Researcher: The target is an HTH hxlR-type domain-containing protein: METTQSTSPQVLSVADCPHRLLLDQIVDKWSVLIMAVLCQQPTRFNAIKRQLEGVTQKALTQSLRRLQRNGIVERKVLDTSPVAVEYSITALGKTLKEPFQAIYAWTLDYLPEVERARAKFDQCQQEKEE

The starting binder is an antibody Fv: VH: QVQLQQSGPRLVRPSQTLSLTCAISGDSVTRILVLWSWIRQSPSRGLEWLGRTYYFFSWDNKYAVSVESRITVNPDTSRNQFTLQLNSVTPEDTALYYCARETQLSGPFFVFDYWGQGTLVTVSS VL: QSALTQPASVSGSPGQSITISCTGTSSDMSDLTVVHWYQQHPDKAPKVLLYEDSKRASGVSSRFSGSKSGNTASLTISGLQAEDQADYHCQSVTLSGYYVFGGGTKLTVL

Co-folded model of the target and the binder:
């Protein structure tokens, strides 16, 4: 019997990987910080903006909308005067607490070593360019 | 604007637990990217960092190796406070105890930018 | 575990410059670590004076300057004034996020 050819299903490229595409949607400075704020309690839009000094209203709105689209946060219009919007972390969003906490804790413990490595690298680059 | 107000007993007997509270005004114990520490000062050892608690996605702690078997630092979010418990004290734990906030000013390292008023705790019979 | 070494006391007259040293082992103090300095007046809590070797905290006079070379950090006070009389503490940030302090230096303005 001649060689059996197996037809492999076409695999997605690394760039089209659904896991990478999800990471692109949630791993950026505003999205991570928004999730950290909301993990403590539901928070109104303007209170989030105050805690994230330097964020524009446009950038905050875009990040919150993206997190909502991915099921990580939910948005609630409050019956107040004037009308207010409150965001909260979802059950799905809470599953990100452990991995992001672990990364942040790593930065607290190892930033001195990273700064040492940066300084050593910069010294070597300066000496080469002289 | 940020103030740290300490409270707790000033005399503790050997082998008992030292407990202190730090009440925060002008800030929140749950504010992200801020750390909450206890530090003590004695003539023989100078300033000595004991440990800290903080919130980012969840609560986490770090303690000085010298006390890690005896220390607990806990937040109290409903009262906007954090506490120190130091078990099995001896006279060598006699010191002036401070709570402090840690923040990043214009660089990547945390610094103790606000301190409580200090509580002198004496451990003796 | 290891305290940083500071002189127990330093004195100077108004208008003079003085320097307070802070020395540690290579693991506690090097060109690749950072040092903070705190000023403590009698019966008061410490307050940040310099951070990350040489940066001044808000409201701190340019008379205060800091440097670090090898295993030694230095705090220099120029144009000494009576209000500078206080205790001065150095603090290093070590690997793995621990903090160590010096024993403190009492500055007397004569």
């Amino acid at each position: 019997m001649e060689t059996t050819q197996s037809t492999s299903p076409q695999v997605l490229s690394v760039a089209d990987c659904p896991h990478r595409l999800l990471l692109d949607q949630i791993v950026d400075k505003w999205s991570v910080l928004i999730m950290a704020v909301l993990c403590q309690q539901p928070t109104r839009f303007n209170a989030i903006k105050r805690q994230l000094e330097g964020v524009t209203q446009k950038a905050l709105t875009q990040s919150l909308r993206r997190l909502q689209r991915n099921g990580i946060v939910e948005r609630k219009v409050l019956d107040t005067s004037p009308v207010a919007v409150e965001y909260s972390i979802t059950a799905l969003g809470k599953t990100l607490k452990e991995p992001f906490q672990a990364i942040y804790a790593w930065t607290l413990d190892y930033l001195p070593e990273v700064e040492r490595a940066r300084a050593k690298f910069d010294q070597c680059q300066q000496e080469k360019e002289e | 604007q940020v103030q740290l107000q300490q409270s707790g007993p000033r005399l503790v007997r050997p082998s008992q637990t030292l407990s202190l509270t730090c009440a925060i005004s002008g800030d929140s114990v749950t504010r992200i990217l801020v750390l909450w520490s206890w530090i003590r000062q004695s003539p023989s050892r100078g300033l000595e960092w004991l440990g800290r608690t903080y919130y980012f996605f969840s609560w986490d702690n770090k303690y000085a190796v010298s006390v890690e078997s005896r220390i607990t630092v806990n937040p109290d979010t409903s009262r906007n406070q954090f506490t120190l418990q130091l078990n099995s004290v001896t006279p060598e734990d006699t010191a002036l105890y401070y709570c402090a906030r840690e923040t990043q000013l214009s660089g990547p390292f945390f610094v103790f930018d606000y301190w409580g008023q200090g509580t002198l705790v004496t451990v003796s019979s | 575990q290891s305290a940083l070494t500071q002189p127990a006391s330093v004195s100077g007259s108004p208008g003079q410059s003085i320097t307070i040293s802070c020395t540690g082992t290579s693991s506690d103090m090097s060109d690749l670590t950072v040092v903070h300095w705190y000023q403590q007046h009698p019966d008061k809590a410490p307050k940040v004076l310099l951070y990350e070797d040489s940066k001044r905290a808000s409201g701190v006079s340019s008379r205060f300057s800091g440097s670090k070379s090898g295993n030694t950090a230095s705090l220099t006070i120029s144009g000494l004034q009576a209000e500078d009389q206080a205790d001065y503490h150095c603090q290093s940030v070590t690997l793995s996020g621990y903090y160590v302090f010096g024993g403190g230096t009492k500055l007397t303005v004569l």

Where do they meet?

Modeller: On the target's helices. Heavy CDR-H2 covers a largely hydrophobic patch around target Val32, Ala36, Phe100 and Tyr104, while CDR-H3 and the light chain meet the stretch from target Leu108 to Arg116. Numbering is sequential along each chain; binder residues are marked heavy or light, and the rest are the target's. Every structure here is modelled, and every binding effect is a prediction, not a measurement.

Researcher: What would you expect heavy Phe57Ile to do to binding?

Modeller: Probably weaken it. In CDR-H2, the phenylalanine rests against Val32, Met35, Ala36, Cys39, Lys97 and Phe100. Isoleucine loses Val32 and Met35, suggesting that it is too short to fill this hydrophobic site.

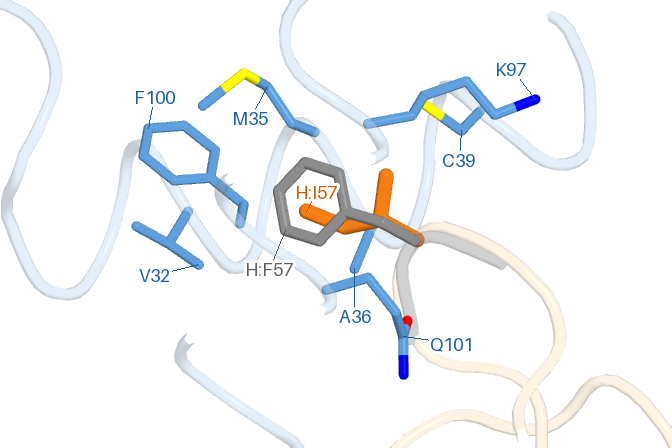
Heavy Phe57Ile near Val32, Met35 and Phe100, with the old side chain gray, the new one orange and target residues blue. Each close-up shows one of several predicted models, with close polar atoms joined by dashes; the text counts only contacts that most of the models share.

Researcher: After heavy Tyr55Phe, does binding go down?

Modeller: No, predicted binding goes up, and this candidate becomes the parent, the design that subsequent substitutions build on. The CDR-H2 ring still lies against Cys39 and Gln40 but gives up hydrogen bonding to their backbone. Perhaps those bonds do not repay the cost of stripping water from the hydroxyl.

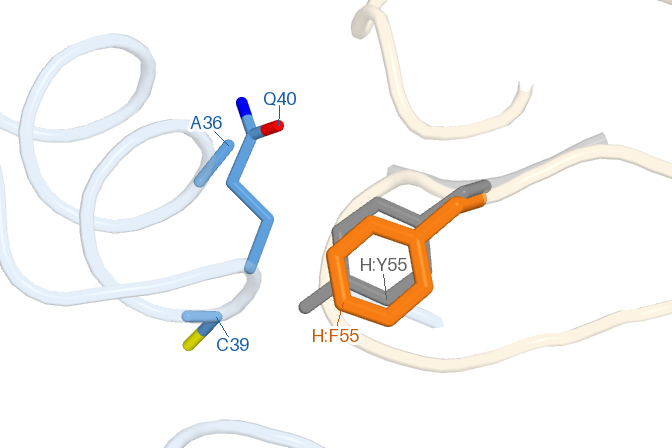
Heavy Tyr55Phe near target Cys39 and Gln40.

Researcher: What consequence does heavy Phe56Tyr/Phe57Ser have?

Modeller: Predicted binding becomes far weaker. Heavy Tyr56 trades target Leu33 for Phe100 and Gln101. The serine hydrogen-bonds to the backbone of Lys97 and Gln101 but abandons Val32, Met35, Ala36 and Phe100. Emptying that site is a plausible cause, though neither substitution is tested alone.

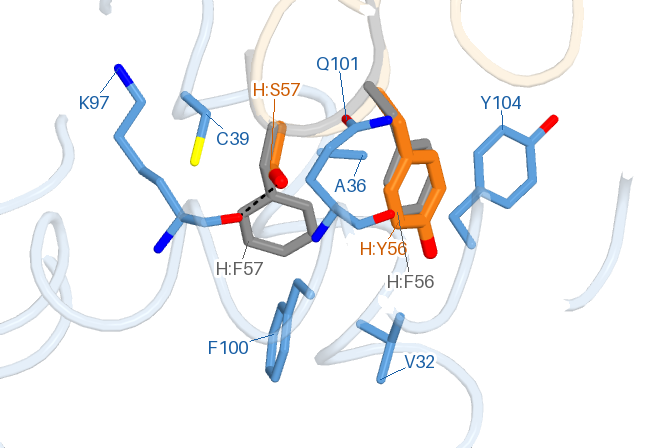
Heavy Phe56Tyr/Phe57Ser near target Val32, Lys97, Phe100 and Gln101.

Researcher: Assume heavy Ile32Leu is introduced. Is binding predicted to drop?

Modeller: Yes, it is predicted to drop. Both side chains touch Ala36 and Val37 from CDR-H1, so the local contacts don't explain it. Elsewhere, light Gly97 loses its backbone hydrogen bond to Asp109.

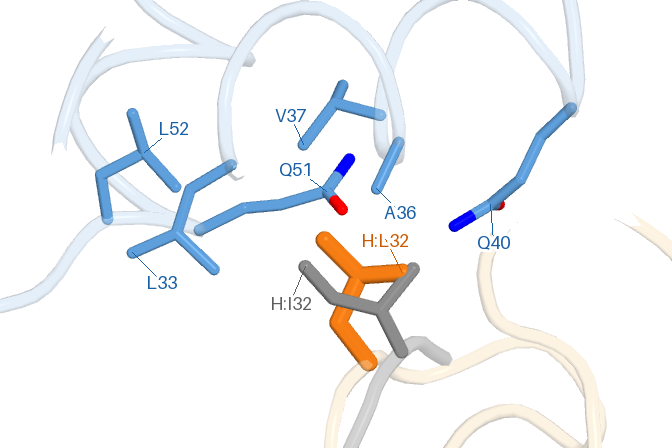
Heavy Ile32Leu near target Ala36 and Val37.

Researcher: Is heavy Thr30Leu/Phe57Met harmful or helpful?

Modeller: Helpful, by prediction, and both join the parent. In CDR-H1, leucine keeps threonine's contact with Gln40, now hydrogen-bonding through its backbone. Long, flexible methionine preserves the ring's hydrophobic contacts, including Val32 and Met35, which isoleucine misses. Either substitution could supply the gain.

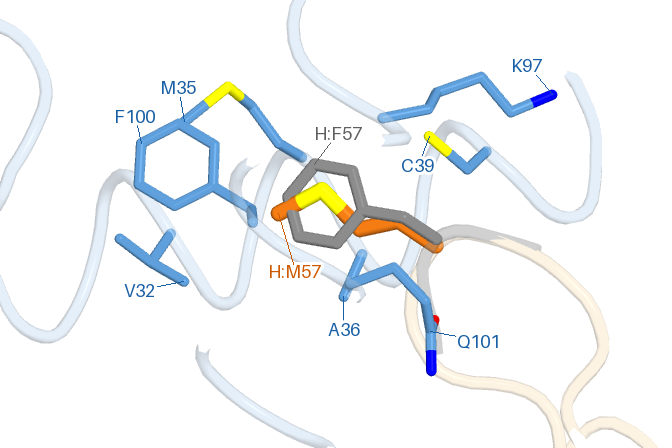
Heavy Phe57Met near target Val32, Met35 and Phe100.

Researcher: Would heavy Phe56Ser/Asp60Trp compromise the binder's hold?

Modeller: Yes, severely, according to the prediction. In the parent, heavy Phe56 sits against Val32, Ala36 and Tyr104, while heavy Asp60 only grazes Gln101 and Ala105. This candidate cannot be placed reliably on the target, so blaming the lost ring or the added bulk is conjecture.

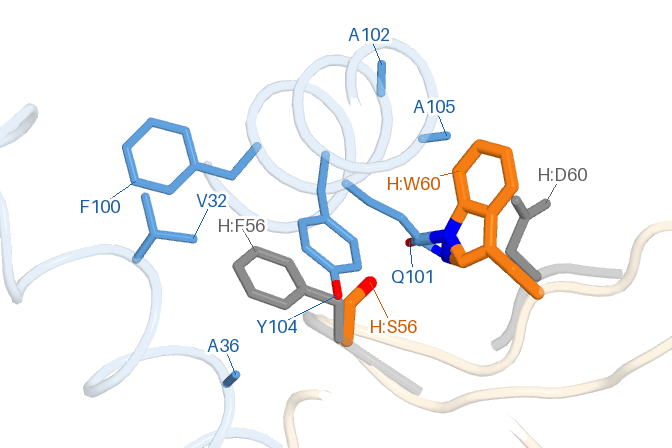
Heavy Phe56Ser/Asp60Trp near target Val32, Gln101, Tyr104 and Ala105.

Researcher: What would you expect from heavy Tyr54Arg?

Modeller: I would expect much weaker binding. This CDR-H2 tyrosine hydrogen-bonds to Gln101 and leans on Tyr104 and Leu108. With arginine, no trustworthy bound arrangement emerges; a flexible, charged side chain presumably cannot do both jobs.

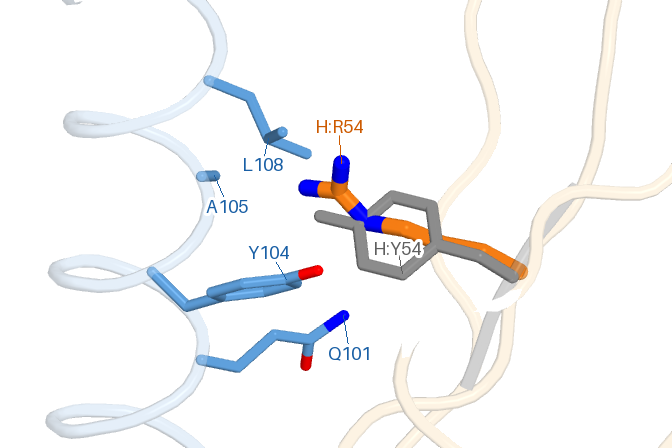
Heavy Tyr54Arg near target Gln101, Tyr104 and Leu108.

Researcher: After heavy Arg52Phe/light Thr33Ile, does binding go down?

Modeller: No, computed binding goes up, and both are carried forward. The CDR-H2 arginine only skims Leu108 and Asp109, whereas phenylalanine settles against Leu108. In CDR-L1, isoleucine reaches Pro112, where threonine has no lasting contact. Heavy Leu35 also gains Leu108 and light Val93 gains Pro112, although light Leu32 leaves Arg116. Better coverage of this nonpolar surface may explain the pair's effect.

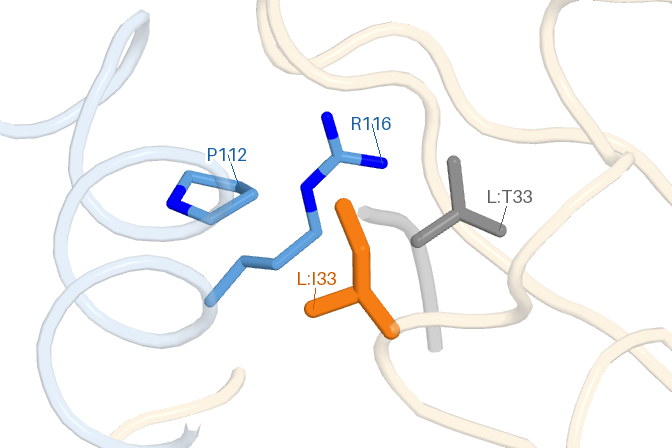
Light Thr33Ile near target Pro112 and Arg116.

Researcher: What consequence does heavy Leu35Tyr/light Asp31Trp have?

Modeller: Modelled binding becomes far weaker. The CDR-H1 tyrosine keeps Leu108 and adds packing and a hydrogen bond with Tyr104. The CDR-L1 tryptophan covers Ala119 and Arg116, which aspartate merely brushes. However, heavy Phe109 loses Pro112 and heavy Phe110 loses Leu108, so the extra bulk may displace CDR-H3.

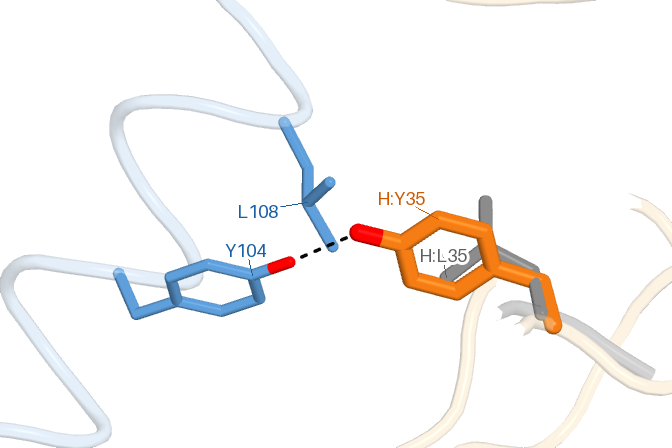
Heavy Leu35Tyr near target Tyr104 and Leu108.

Researcher: Assume light Asp31Glu is introduced. Does binding drop?

Modeller: No, it is predicted to stay about level, and the parent stands. Glutamate approaches Lys120 as well as Arg116, but both contacts are marginal, with no steady salt bridge despite the opposite charges.

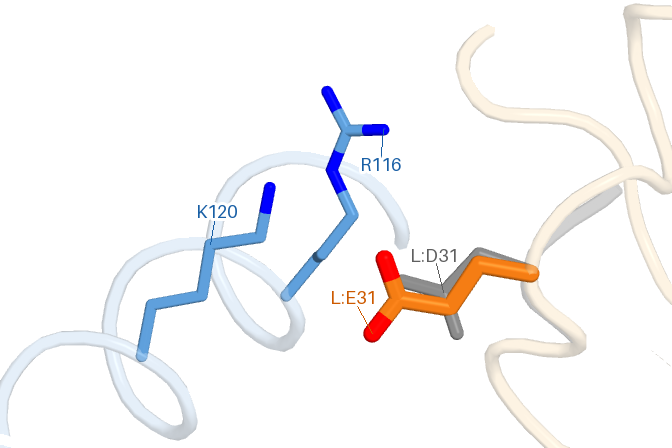
Light Asp31Glu near target Arg116 and Lys120.

Researcher: Is heavy Tyr54Met/light Leu95Tyr harmful or helpful?

Modeller: Harmful, the prediction suggests. Methionine retains Tyr104 and Leu108 but loses the hydrogen bond to Gln101. In CDR-L3, tyrosine keeps leucine's contact with Arg116 and drops Glu113. Either loss could matter.

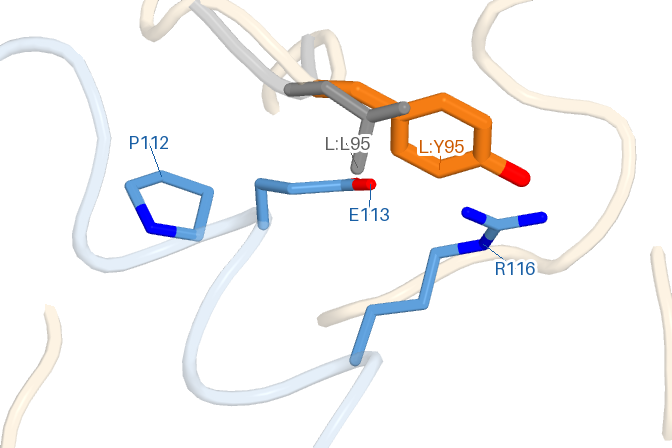
Light Leu95Tyr near target Glu113 and Arg116.

Researcher: Would heavy Pro108Met compromise the hold?

Modeller: Unlikely; the predicted hold stays about the same. In CDR-H3, methionine adds Leu111 to proline's contact with Glu115, and heavy Phe109 also reaches Leu111. Heavy Leu35 loses target Leu108, possibly cancelling those gains. The parent keeps proline.

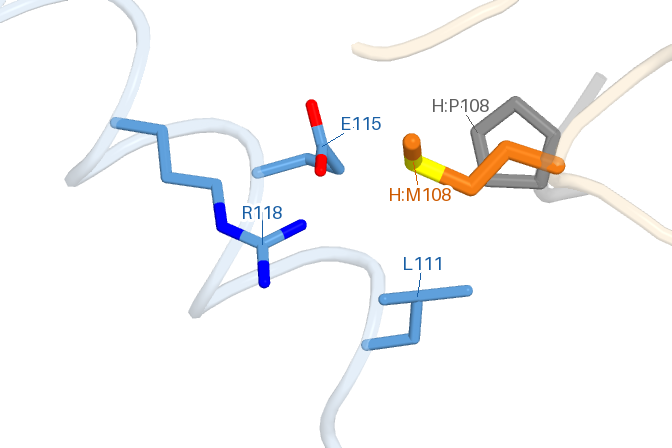
Heavy Pro108Met near target Leu111 and Glu115.

Researcher: What would you expect heavy Leu33Arg to do, if anything?

Modeller: Probably very little. This CDR-H1 position keeps target Leu33 and loses Tyr104, so that particular contact seems dispensable. The substitution is not retained.

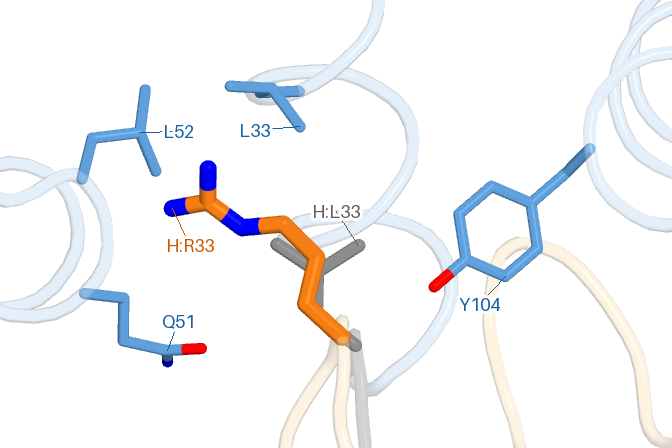
Heavy Leu33Arg near target Leu33 and Tyr104.

Researcher: After heavy Ile32Thr, does binding go down?

Modeller: Yes, predicted binding falls. Threonine exchanges packing against Ala36 for a hydrogen bond to Gln40, and heavy Leu35 loses Leu108. Since leucine also fares worse here, isoleucine's shape may matter alongside its hydrophobicity.

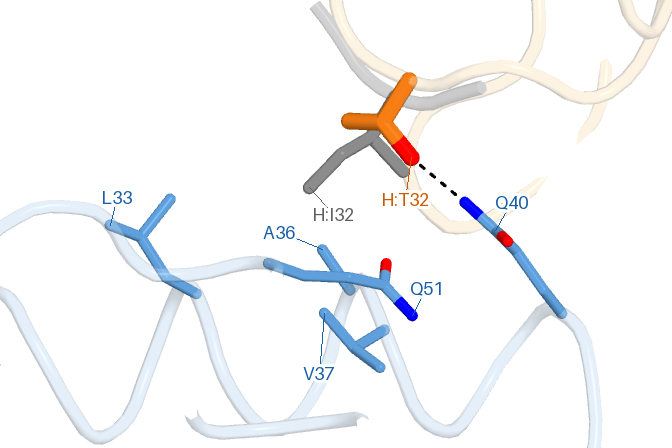
Heavy Ile32Thr near target Ala36 and Gln40.

Researcher: What consequence does heavy Ser58Asn have?

Modeller: Essentially none is predicted, so serine stays. Asparagine adds packing with Lys97 and Gln101, but this CDR-H2 position hydrogen-bonds to Gln101 through its backbone, which either residue can provide.

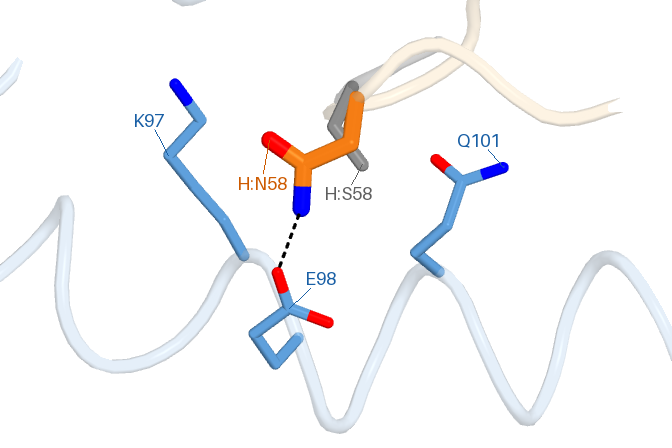
Heavy Ser58Asn near target Lys97 and Gln101.

Researcher: Assume heavy Tyr54Gln/light Ser96Leu is introduced. Does binding drop?

Modeller: Yes, it is predicted to drop sharply. Glutamine keeps Tyr104 and Leu108 but lacks the bond to Gln101. In CDR-L3, leucine rests on Tyr110, which serine hardly reaches. The effects cannot be separated, though every candidate replacing heavy Tyr54 fares worse.

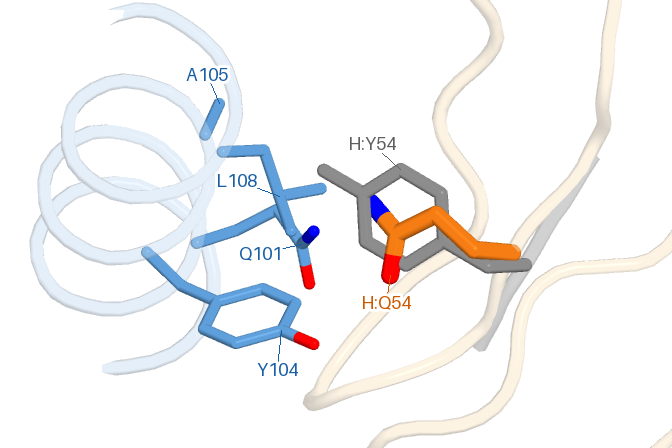
Heavy Tyr54Gln near target Gln101, Tyr104 and Leu108.

Researcher: Which design is best overall?

Modeller: The one carrying heavy Thr30Leu/Arg52Phe/Tyr55Phe/Phe57Met and light Thr33Ile, predicted to bind far better than the start. Its sequence is: VH: QVQLQQSGPRLVRPSQTLSLTCAISGDSVLRILVLWSWIRQSPSRGLEWLGFTYFFMSWDNKYAVSVESRITVNPDTSRNQFTLQLNSVTPEDTALYYCARETQLSGPFFVFDYWGQGTLVTVSS VL: QSALTQPASVSGSPGQSITISCTGTSSDMSDLIVVHWYQQHPDKAPKVLLYEDSKRASGVSSRFSGSKSGNTASLTISGLQAEDQADYHCQSVTLSGYYVFGGGTKLTVL

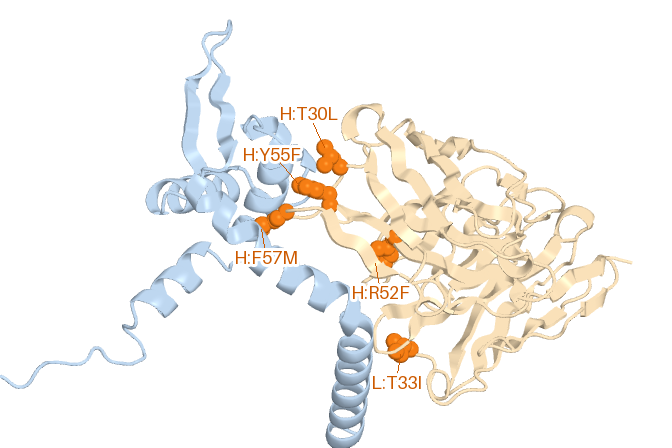
The final complex, with the target pale blue, the binder pale orange and side chains that differ from the start as orange spheres.

Researcher: What does this target want from a binder?

Modeller: The predictions favor a hydrophobic CDR-H2: heavy Phe55 against Cys39 and Gln40, heavy Phe56 against Val32, Ala36 and Tyr104, and methionine or phenylalanine at heavy 57, long enough to reach Val32 and Met35. They favor tyrosine at heavy 54, combining ring packing with a hydrogen bond to Gln101, and isoleucine at heavy 32 over Ala36. Nonpolar heavy Phe52 and light Ile33 are favored as a pair, covering Leu108 and Pro112 alongside the CDR-H3 phenylalanines.

The substitutions tried alone at heavy 33, 58 and 108 and light 31 make little predicted difference. The predictions argue against shortening heavy 57, replacing heavy Tyr54, enlarging heavy 35 and light 31 together, and trading hydrophobic packing for new hydrogen bonds.